User: The target is a DUF3168 domain-containing protein.

Target sequence: MTVYQVMDNLKSFILDAVKEAHLTTKNNEGKIPSVILGYLDPLDSEKDEQEDFPYIIIRYMDDQSEGDSSNLKLKLIFGVYSEDFLGWVDVLHLFELVKIAILKRPVFDFYTIDKPIKSSIPEEQPYPYFYGFMDLNLTIPQIQVEGV

Starting minibinder: SLKERVFRAMQRLVRQILEFLGLPLGILEEIKDLKEGIRFAIAQFNSLRARKKALSGKNSEAAEAEKAKLRVQIRFVPASTVELQSVEVDSR

A model of the two together, with the target as the first chain:
Amino acid sequence: MTVYQVMDNLKSFILDAVKEAHLTTKNNEGKIPSVILGYLDPLDSEKDEQEDFPYIIIRYMDDQSEGDSSNLKLKLIFGVYSEDFLGWVDVLHLFELVKIAILKRPVFDFYTIDKPIKSSIPEEQPYPYFYGFMDLNLTIPQIQVEGV
Amino acid sequence: SLKERVFRAMQRLVRQILEFLGLPLGILEEIKDLKEGIRFAIAQFNSLRARKKALSGKNSEAAEAEKAKLRVQIRFVPASTVELQSVEVDSR
Repeated sequence: MTVYQVMDNLKSFILDAVKEAHLTTKNNEGKIPSVILGYLDPLDSEKDEQEDFPYIIIRYMDDQSEGDSSNLKLKLIFGVYSEDFLGWVDVLHLFELVKIAILKRPVFDFYTIDKPIKSSIPEEQPYPYFYGFMDLNLTIPQIQVEGV
Repeated sequence: SLKERVFRAMQRLVRQILEFLGLPLGILEEIKDLKEGIRFAIAQFNSLRARKKALSGKNSEAAEAEKAKLRVQIRFVPASTVELQSVEVDSR
């Protein structure tokens, strides 16, 4: 399974983990985060930028092959738009949903999400935008090629 | 060192913001550390938002073109700001 296929599978898992999110801060009631591989589209000139929110970006950081497995490092980037100054509370809520889902099922058919799971909020937030980060380490078993 | 790598990462990201917005590169010399780089990025973001808000309710072809340009700029600057913030949390 390629790194991209692992990331795409993780996207589906995270979408399921947050589909019942009950975000509570202004601008987020009833919204479910989009989950995006890699990067937001920066060239959308037609919609206001707050329409991209809330979101979770799954970003590739690096990978390292180790004989019969690979270690894949991913960073989840959480974005919340909120005009009531409490957008960081919705970020923490999203952290909780994702962490709970992972801790209930850390082993997948083609990868495992390793502990620890680190979450962080930056010191300064550009109000009304609130960001958070979650570092994941995945182990991907290598497919052994026989007899070639 | 880690301190040097963090400073160089900040300079690269701030330079990208300056180039994208057409601002003078001499501003880099005024930014002394990562916290100042983050604050600079947030200040640019706030300035762009204020410019777009000032065009609210204006529907001329020129105003609509400027708002479209500002939507792209505003998306780019938060993306670079998030990268600066990622450097900050990773450096703890």

Every structure and effect discussed here is predicted, and none is measured.

The first design is E83→D/R92→E. Binder E83 forms a salt bridge with target R59, and R92 hydrogen-bonds to the backbone of target I121. Is the binder worse after these replacements?

Model: Yes, it is predicted to bind worse. D83 keeps the salt bridge, but E92 finds no stable partner, and binder E88 loses its backbone bond to target E123. The binder's tail may loosen, though neither replacement can be blamed alone. The starting sequence remains the current lead.

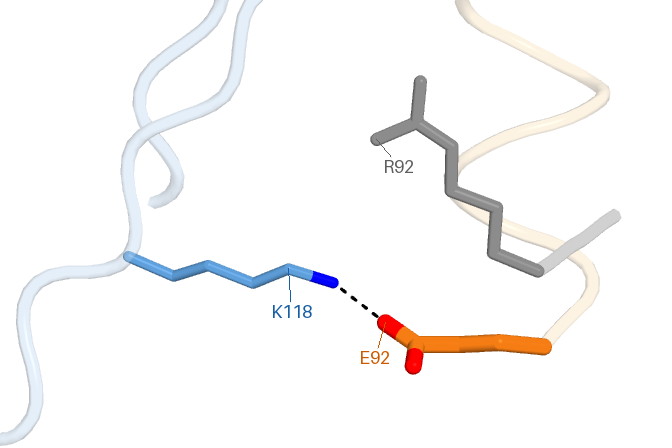
R92→E near target K118, with the old binder overlaid on the new pose, the old side chain gray, the new one orange and the target blue. The close-ups each come from a single predicted structure, whose polar contacts are dashed; some don't hold up in repeat predictions, and the text doesn't count them.

User: Binder E88 bonds to the backbone of target E123, close to that residue's like charge. Does binding get worse or better with E88→I?

Model: Worse, the prediction says. I88 makes no lasting contact, and binder Q85 comes off target F133. A branched, greasy side chain probably suits this polar spot poorly.

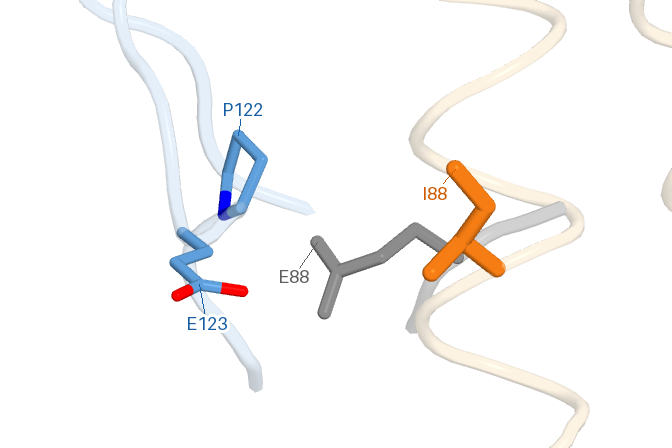
E88→I beside target P122 and E123.

User: Binder R71 rests on target S45, bonds to its backbone and pairs with D48. Binder D90 pairs with target K75, near D135. Would R71→T/D90→Y strengthen the grip?

Model: No, the predicted grip is far weaker. No reliable bound arrangement emerges, so the new contacts are unknown. Removing salt bridges at both ends of the helix is a plausible cause.

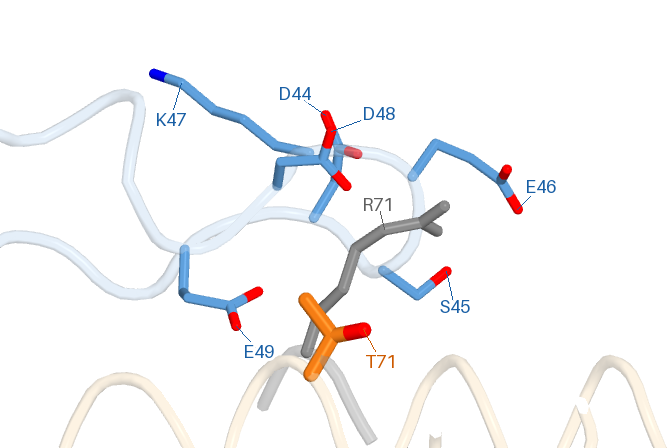
R71→T by the target stretch from D44 to E49.

User: Binder A68 only grazes target S45. Is A68→L likely to hurt the interaction?

Model: No, it is expected to stay about the same. L68 still just grazes S45, so the added bulk seems to find little to hold. The replacement is not kept.

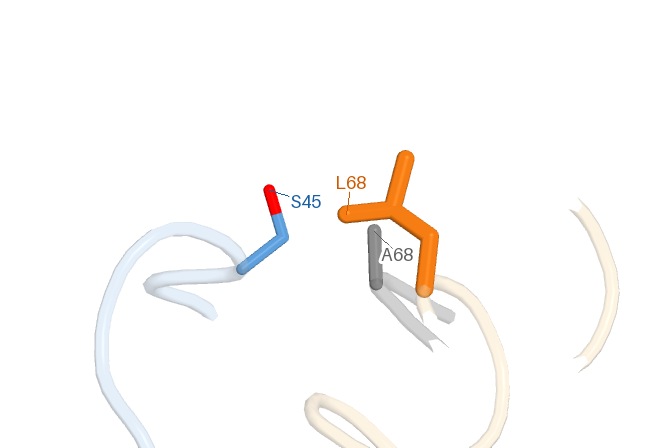
A68→L next to target S45.

User: Does R92→L, at the binder residue that bonds to the backbone of target I121, strengthen binding?

Model: No, modelled binding gets weaker. L92 has no settled contact, and binder E88 again loses its bond to target E123. Glutamate and leucine both lack arginine's hydrogen-bond donors, which suggests that R92 tethers the tail.

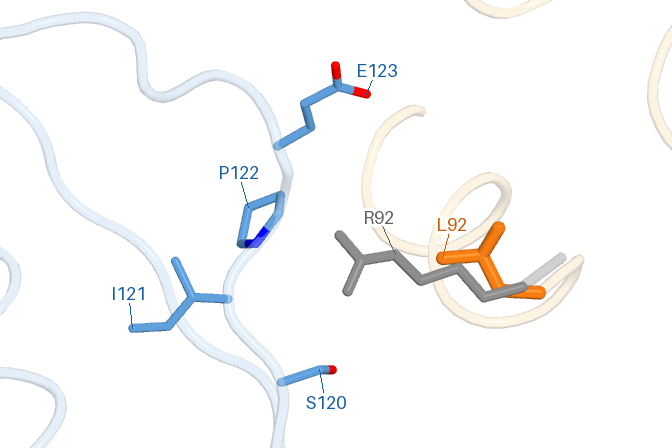
R92→L with target S120 through E123.

User: Binder R39 lies against target E124 in a salt bridge, while E88 bonds to the backbone of target E123. What is the call on R39→N/E88→Q: keep, cut or indifferent?

Model: Indifferent; predicted binding is flat. N39 merely brushes target E124, and Q88 target P122 and E123. The old contacts may be dispensable, or relief of repulsion near E123 may offset their loss.

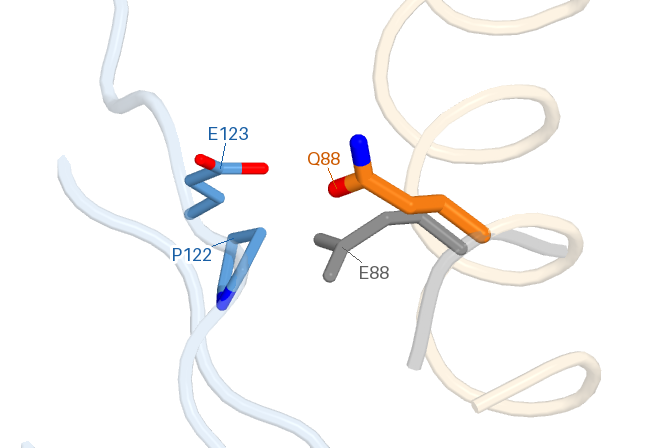
E88→Q beside target P122 and E123.

User: Binder N46 lightly touches target Y127. Is the binder worse than the current lead after N46→K?

Model: No, it is predicted to bind about the same. K46 has no consistent target contact, so this position probably contributes little.

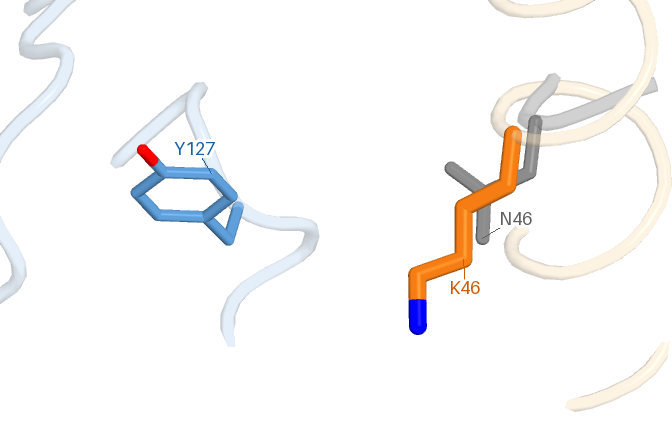
N46→K near target Y127.

User: Binder K52 forms salt bridges with target D48 and E49, and V89 nestles against target S120, P122 and F133. Is binding worse or better with K52→M/V89→A?

Model: Far worse, by prediction, with no trustworthy placement of the binder to inspect. Methionine removes a charge facing acidic residues, and alanine shrinks a hydrophobic contact. Either or both could be responsible.

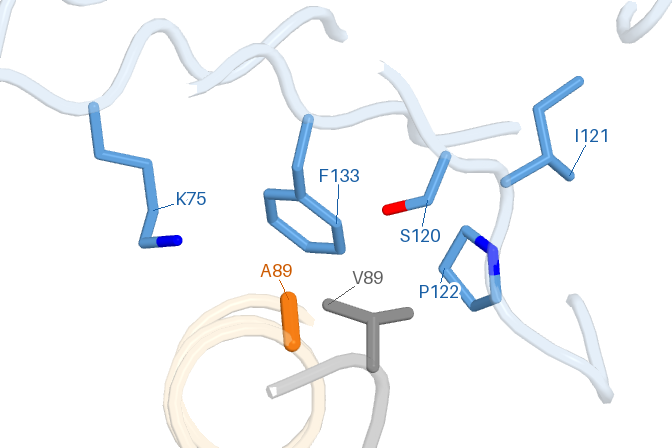
V89→A among target S120, P122 and F133.

User: Would R71→W/E88→D tighten the hold? Binder R71 engages target S45 and D48, and E88 the backbone of target E123.

Model: No, the computed hold weakens. W71 lies against target L43, S45 and D48, and D88 pairs with target K118. However, D48 loses its salt bridges to binder positions 71 and 52, which may outweigh those gains.

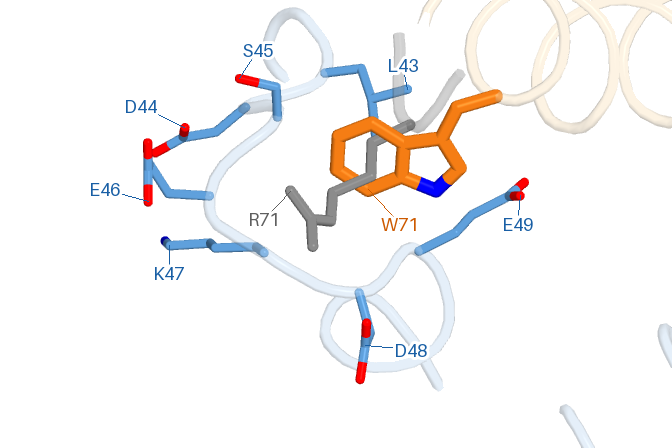
R71→W along target L43 through E49.

User: Binder V89 sits against target S120, P122 and F133. Is V89→L likely to hurt?

Model: Yes, it is predicted to hurt binding. L89 touches the same residues, but binder E88 and R92 lose their bonds to the target backbone. The position seems sensitive to shape, with leucine perhaps nudging the tail away.

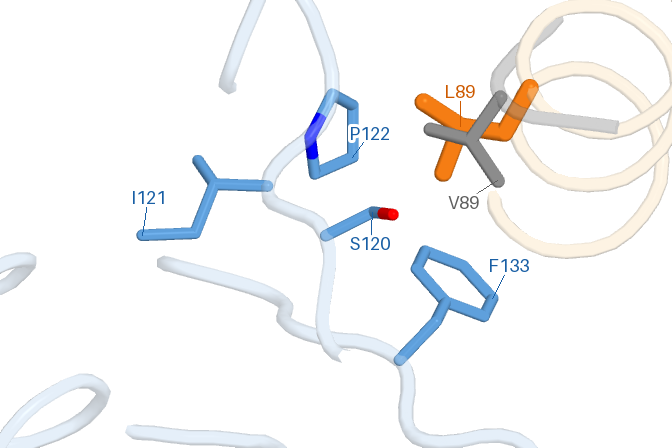
V89→L against target S120, P122 and F133.

User: Does K35→Q/V89→T strengthen binding? Binder K35 pairs with target E123, and V89 occupies that same patch by target F133.

Model: No, predicted binding gets weaker. Q35 only skims target E123 and E124, while T89 scarcely reaches target K118, S120 and F133. Threonine is valine's size but polar, so poorer packing may add to the lost salt bridge.

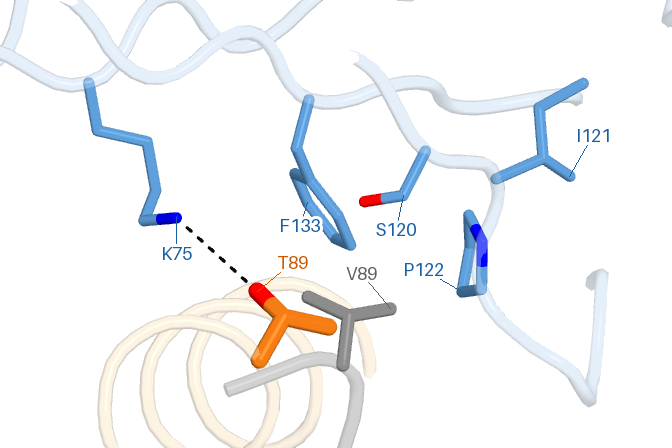
V89→T with target S120, P122 and F133.

User: Binder F45 rests on target P126 and Y129. Keep, cut or indifferent for F45→W?

Model: Cut; predicted binding worsens greatly. W45 retains both partners, while binder Q85 leaves target F133 and E88 loses its backbone bond. The larger ring may shift the binder, though the contacts do not fully explain so large a drop. The starting sequence is still the current lead.

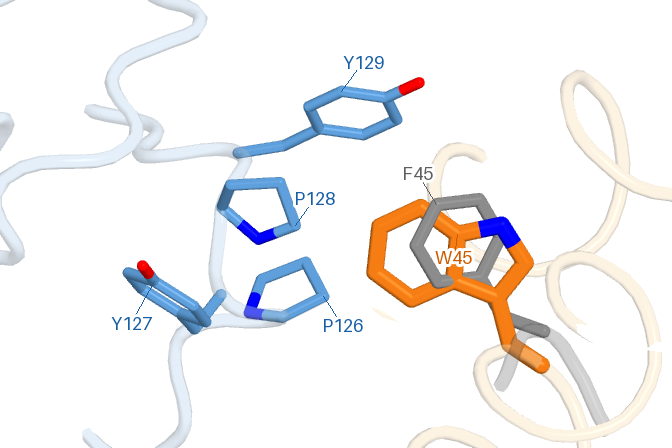
F45→W beside target P126 through Y129.

User: Binder R75 touches target P42, D44 and E49, bonds to the backbone of D44, K47 and D48, and pairs with D52. Binder T81 has no stable contact. Is the binder worse after R75→K/T81→I?

Model: No, it is predicted to bind far better, and this becomes the current lead. Binder K75 keeps target P42 and E49 and the bonds to D44 and K47, but gives up D48 and D52. I81 now meets target P126, binder Q85 bonds to target Q125, and E88 settles against target P122. New hydrophobic packing on proline could explain the gain, as could a better fit of lysine in the loop; their shares cannot be separated.

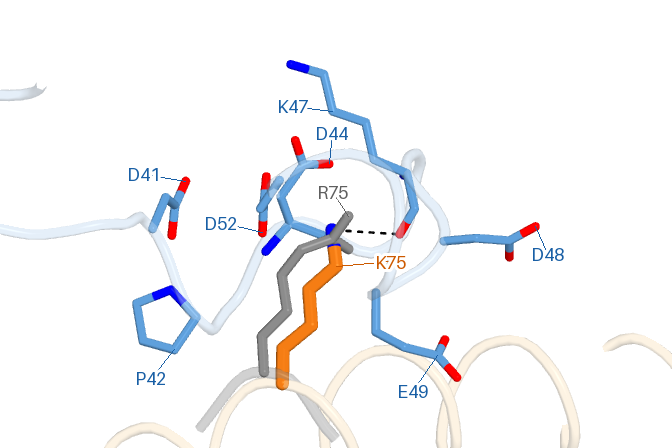
R75→K among target P42, D44, K47, D48, E49 and D52.

User: In the current lead, binder I42 leans on target E124 and P126. Worse or better with I42→A?

Model: Far worse, according to the prediction. A42 reaches only P126, and binder F45 slips off that proline. Isoleucine's bulk probably supports the packing along this target loop, so I42 stays.

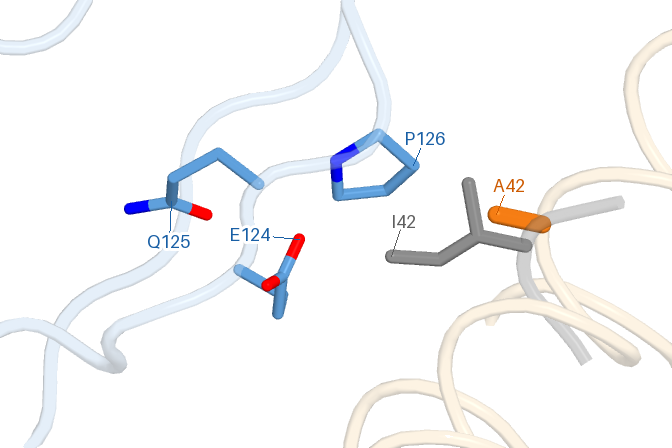
I42→A facing target E124, Q125 and P126.

User: Binder P78 contacts target Y129. Would P78→L strengthen the grip?

Model: Yes, it strengthens predicted binding and joins the current lead. L78 spans target E49, P126 and Y129, and binder I42 gains target Q125. Leucine likely fills space between these target segments, and removing proline may also steady the helix.

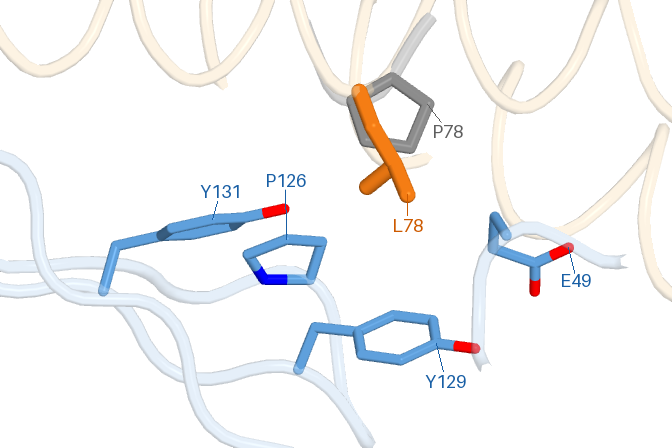
P78→L with target E49, P126, Y129 and Y131.

User: Binder K35 pairs with target E123, and F45 lies on target P126 and Y129. Is K35→R/F45→V likely to hurt the interaction?

Model: No, it is expected to stay about the same. R35 preserves the salt bridge. V45 hardly reaches Y129, but binder R49 now touches and hydrogen-bonds to that tyrosine, perhaps compensating. The current lead stands.

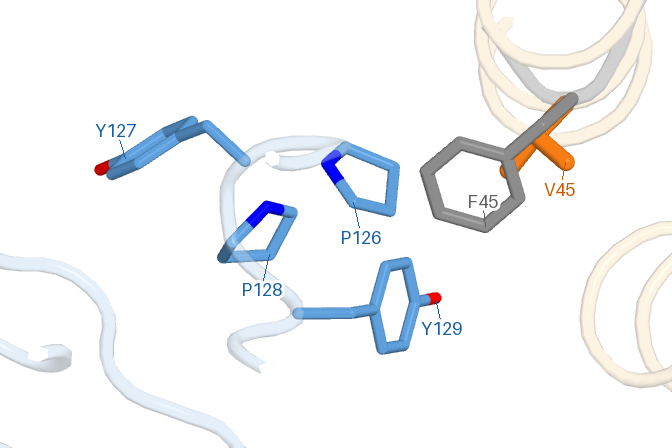
F45→V near target P126 through Y129.

User: Does F45→Q/R49→K strengthen binding? Binder F45 contacts target P126 and Y129, and R49 rests on target P128.

Model: No, modelled binding stays roughly level, and neither replacement is kept. Q45 only brushes target Y129, while K49 lies against it, hydrogen-bonds to it and pairs with target E49. These gains may balance the missing ring.

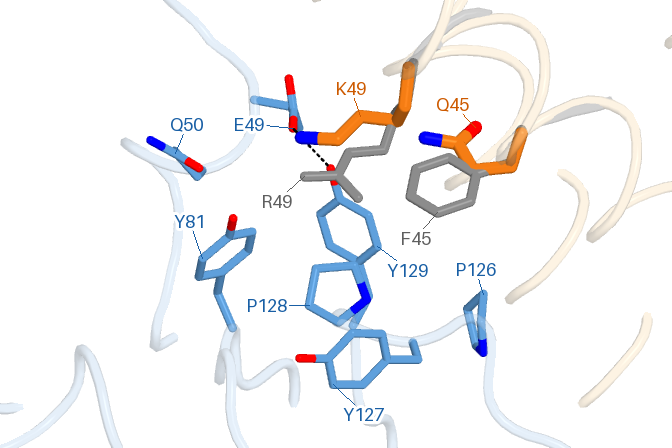
F45→Q/R49→K with target E49 and P126 through Y129.

User: Binder E88 now touches target P122 and bonds to the backbone of E123, near its negative charge. Keep, cut or indifferent for E88→S?

Model: Indifferent; computed binding is flat, so E88 stays. S88 makes no persistent contact. The backbone bond therefore looks dispensable here, perhaps because the repulsion disappears with it.

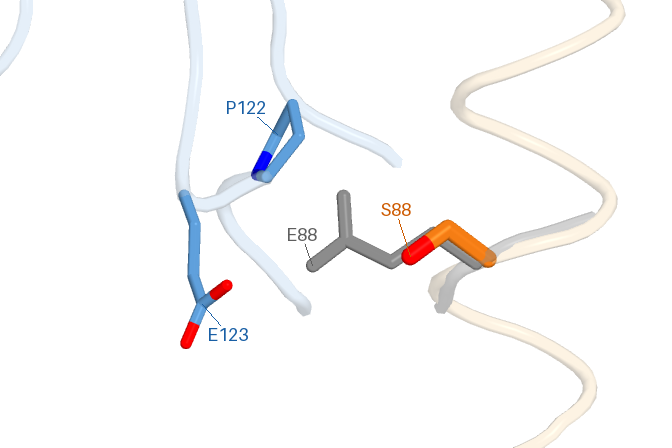
E88→S beside target P122 and E123.

User: Which design is best overall, and what does this target want?

Model: The best carries R75→K/P78→L/T81→I. It is predicted to bind far better than the start, with a confidently modelled interface.

Final sequence: SLKERVFRAMQRLVRQILEFLGLPLGILEEIKDLKEGIRFAIAQFNSLRARKKALSGKNSEAAEAEKAKLRVQIKFVLASIVELQSVEVDSR

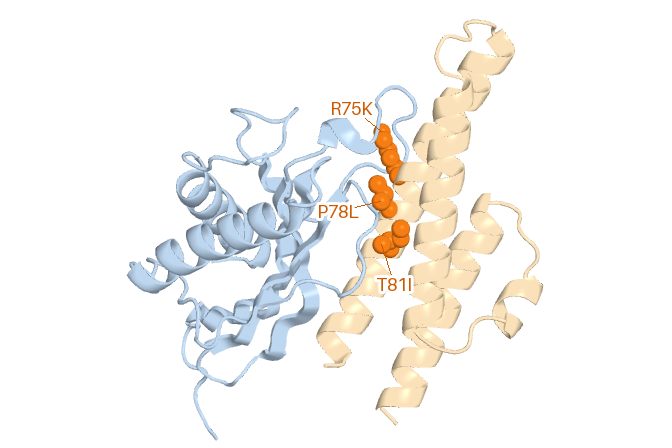
The whole final complex, with the target pale blue, the binder pale orange and the side chains changed from the start as orange spheres.

The predictions favor substantial aliphatic side chains around target P126, supplied by binder I42, L78 and I81, although I81 is assessed only together with K75. On the neighboring surface around target F133, the binder uses V82, Q85 and V89, with valine preferred to leucine at 89.

They also favor positive side chains at binder 52, 71 and 75, facing the target's acidic D44 to E49 stretch, and arginine at 92 to reach the backbone of target I121.

Binder 46 and 68 tolerate the replacements tried, 88 accepts serine, and 45 accepts smaller residues in paired designs where position 49 engages target Y129. The predictions argue against tryptophan at 45, alanine at 42 and isoleucine at 88. From paired replacements only, they also discourage removing the charges at 52, 71 or 90, or making 89 smaller or polar.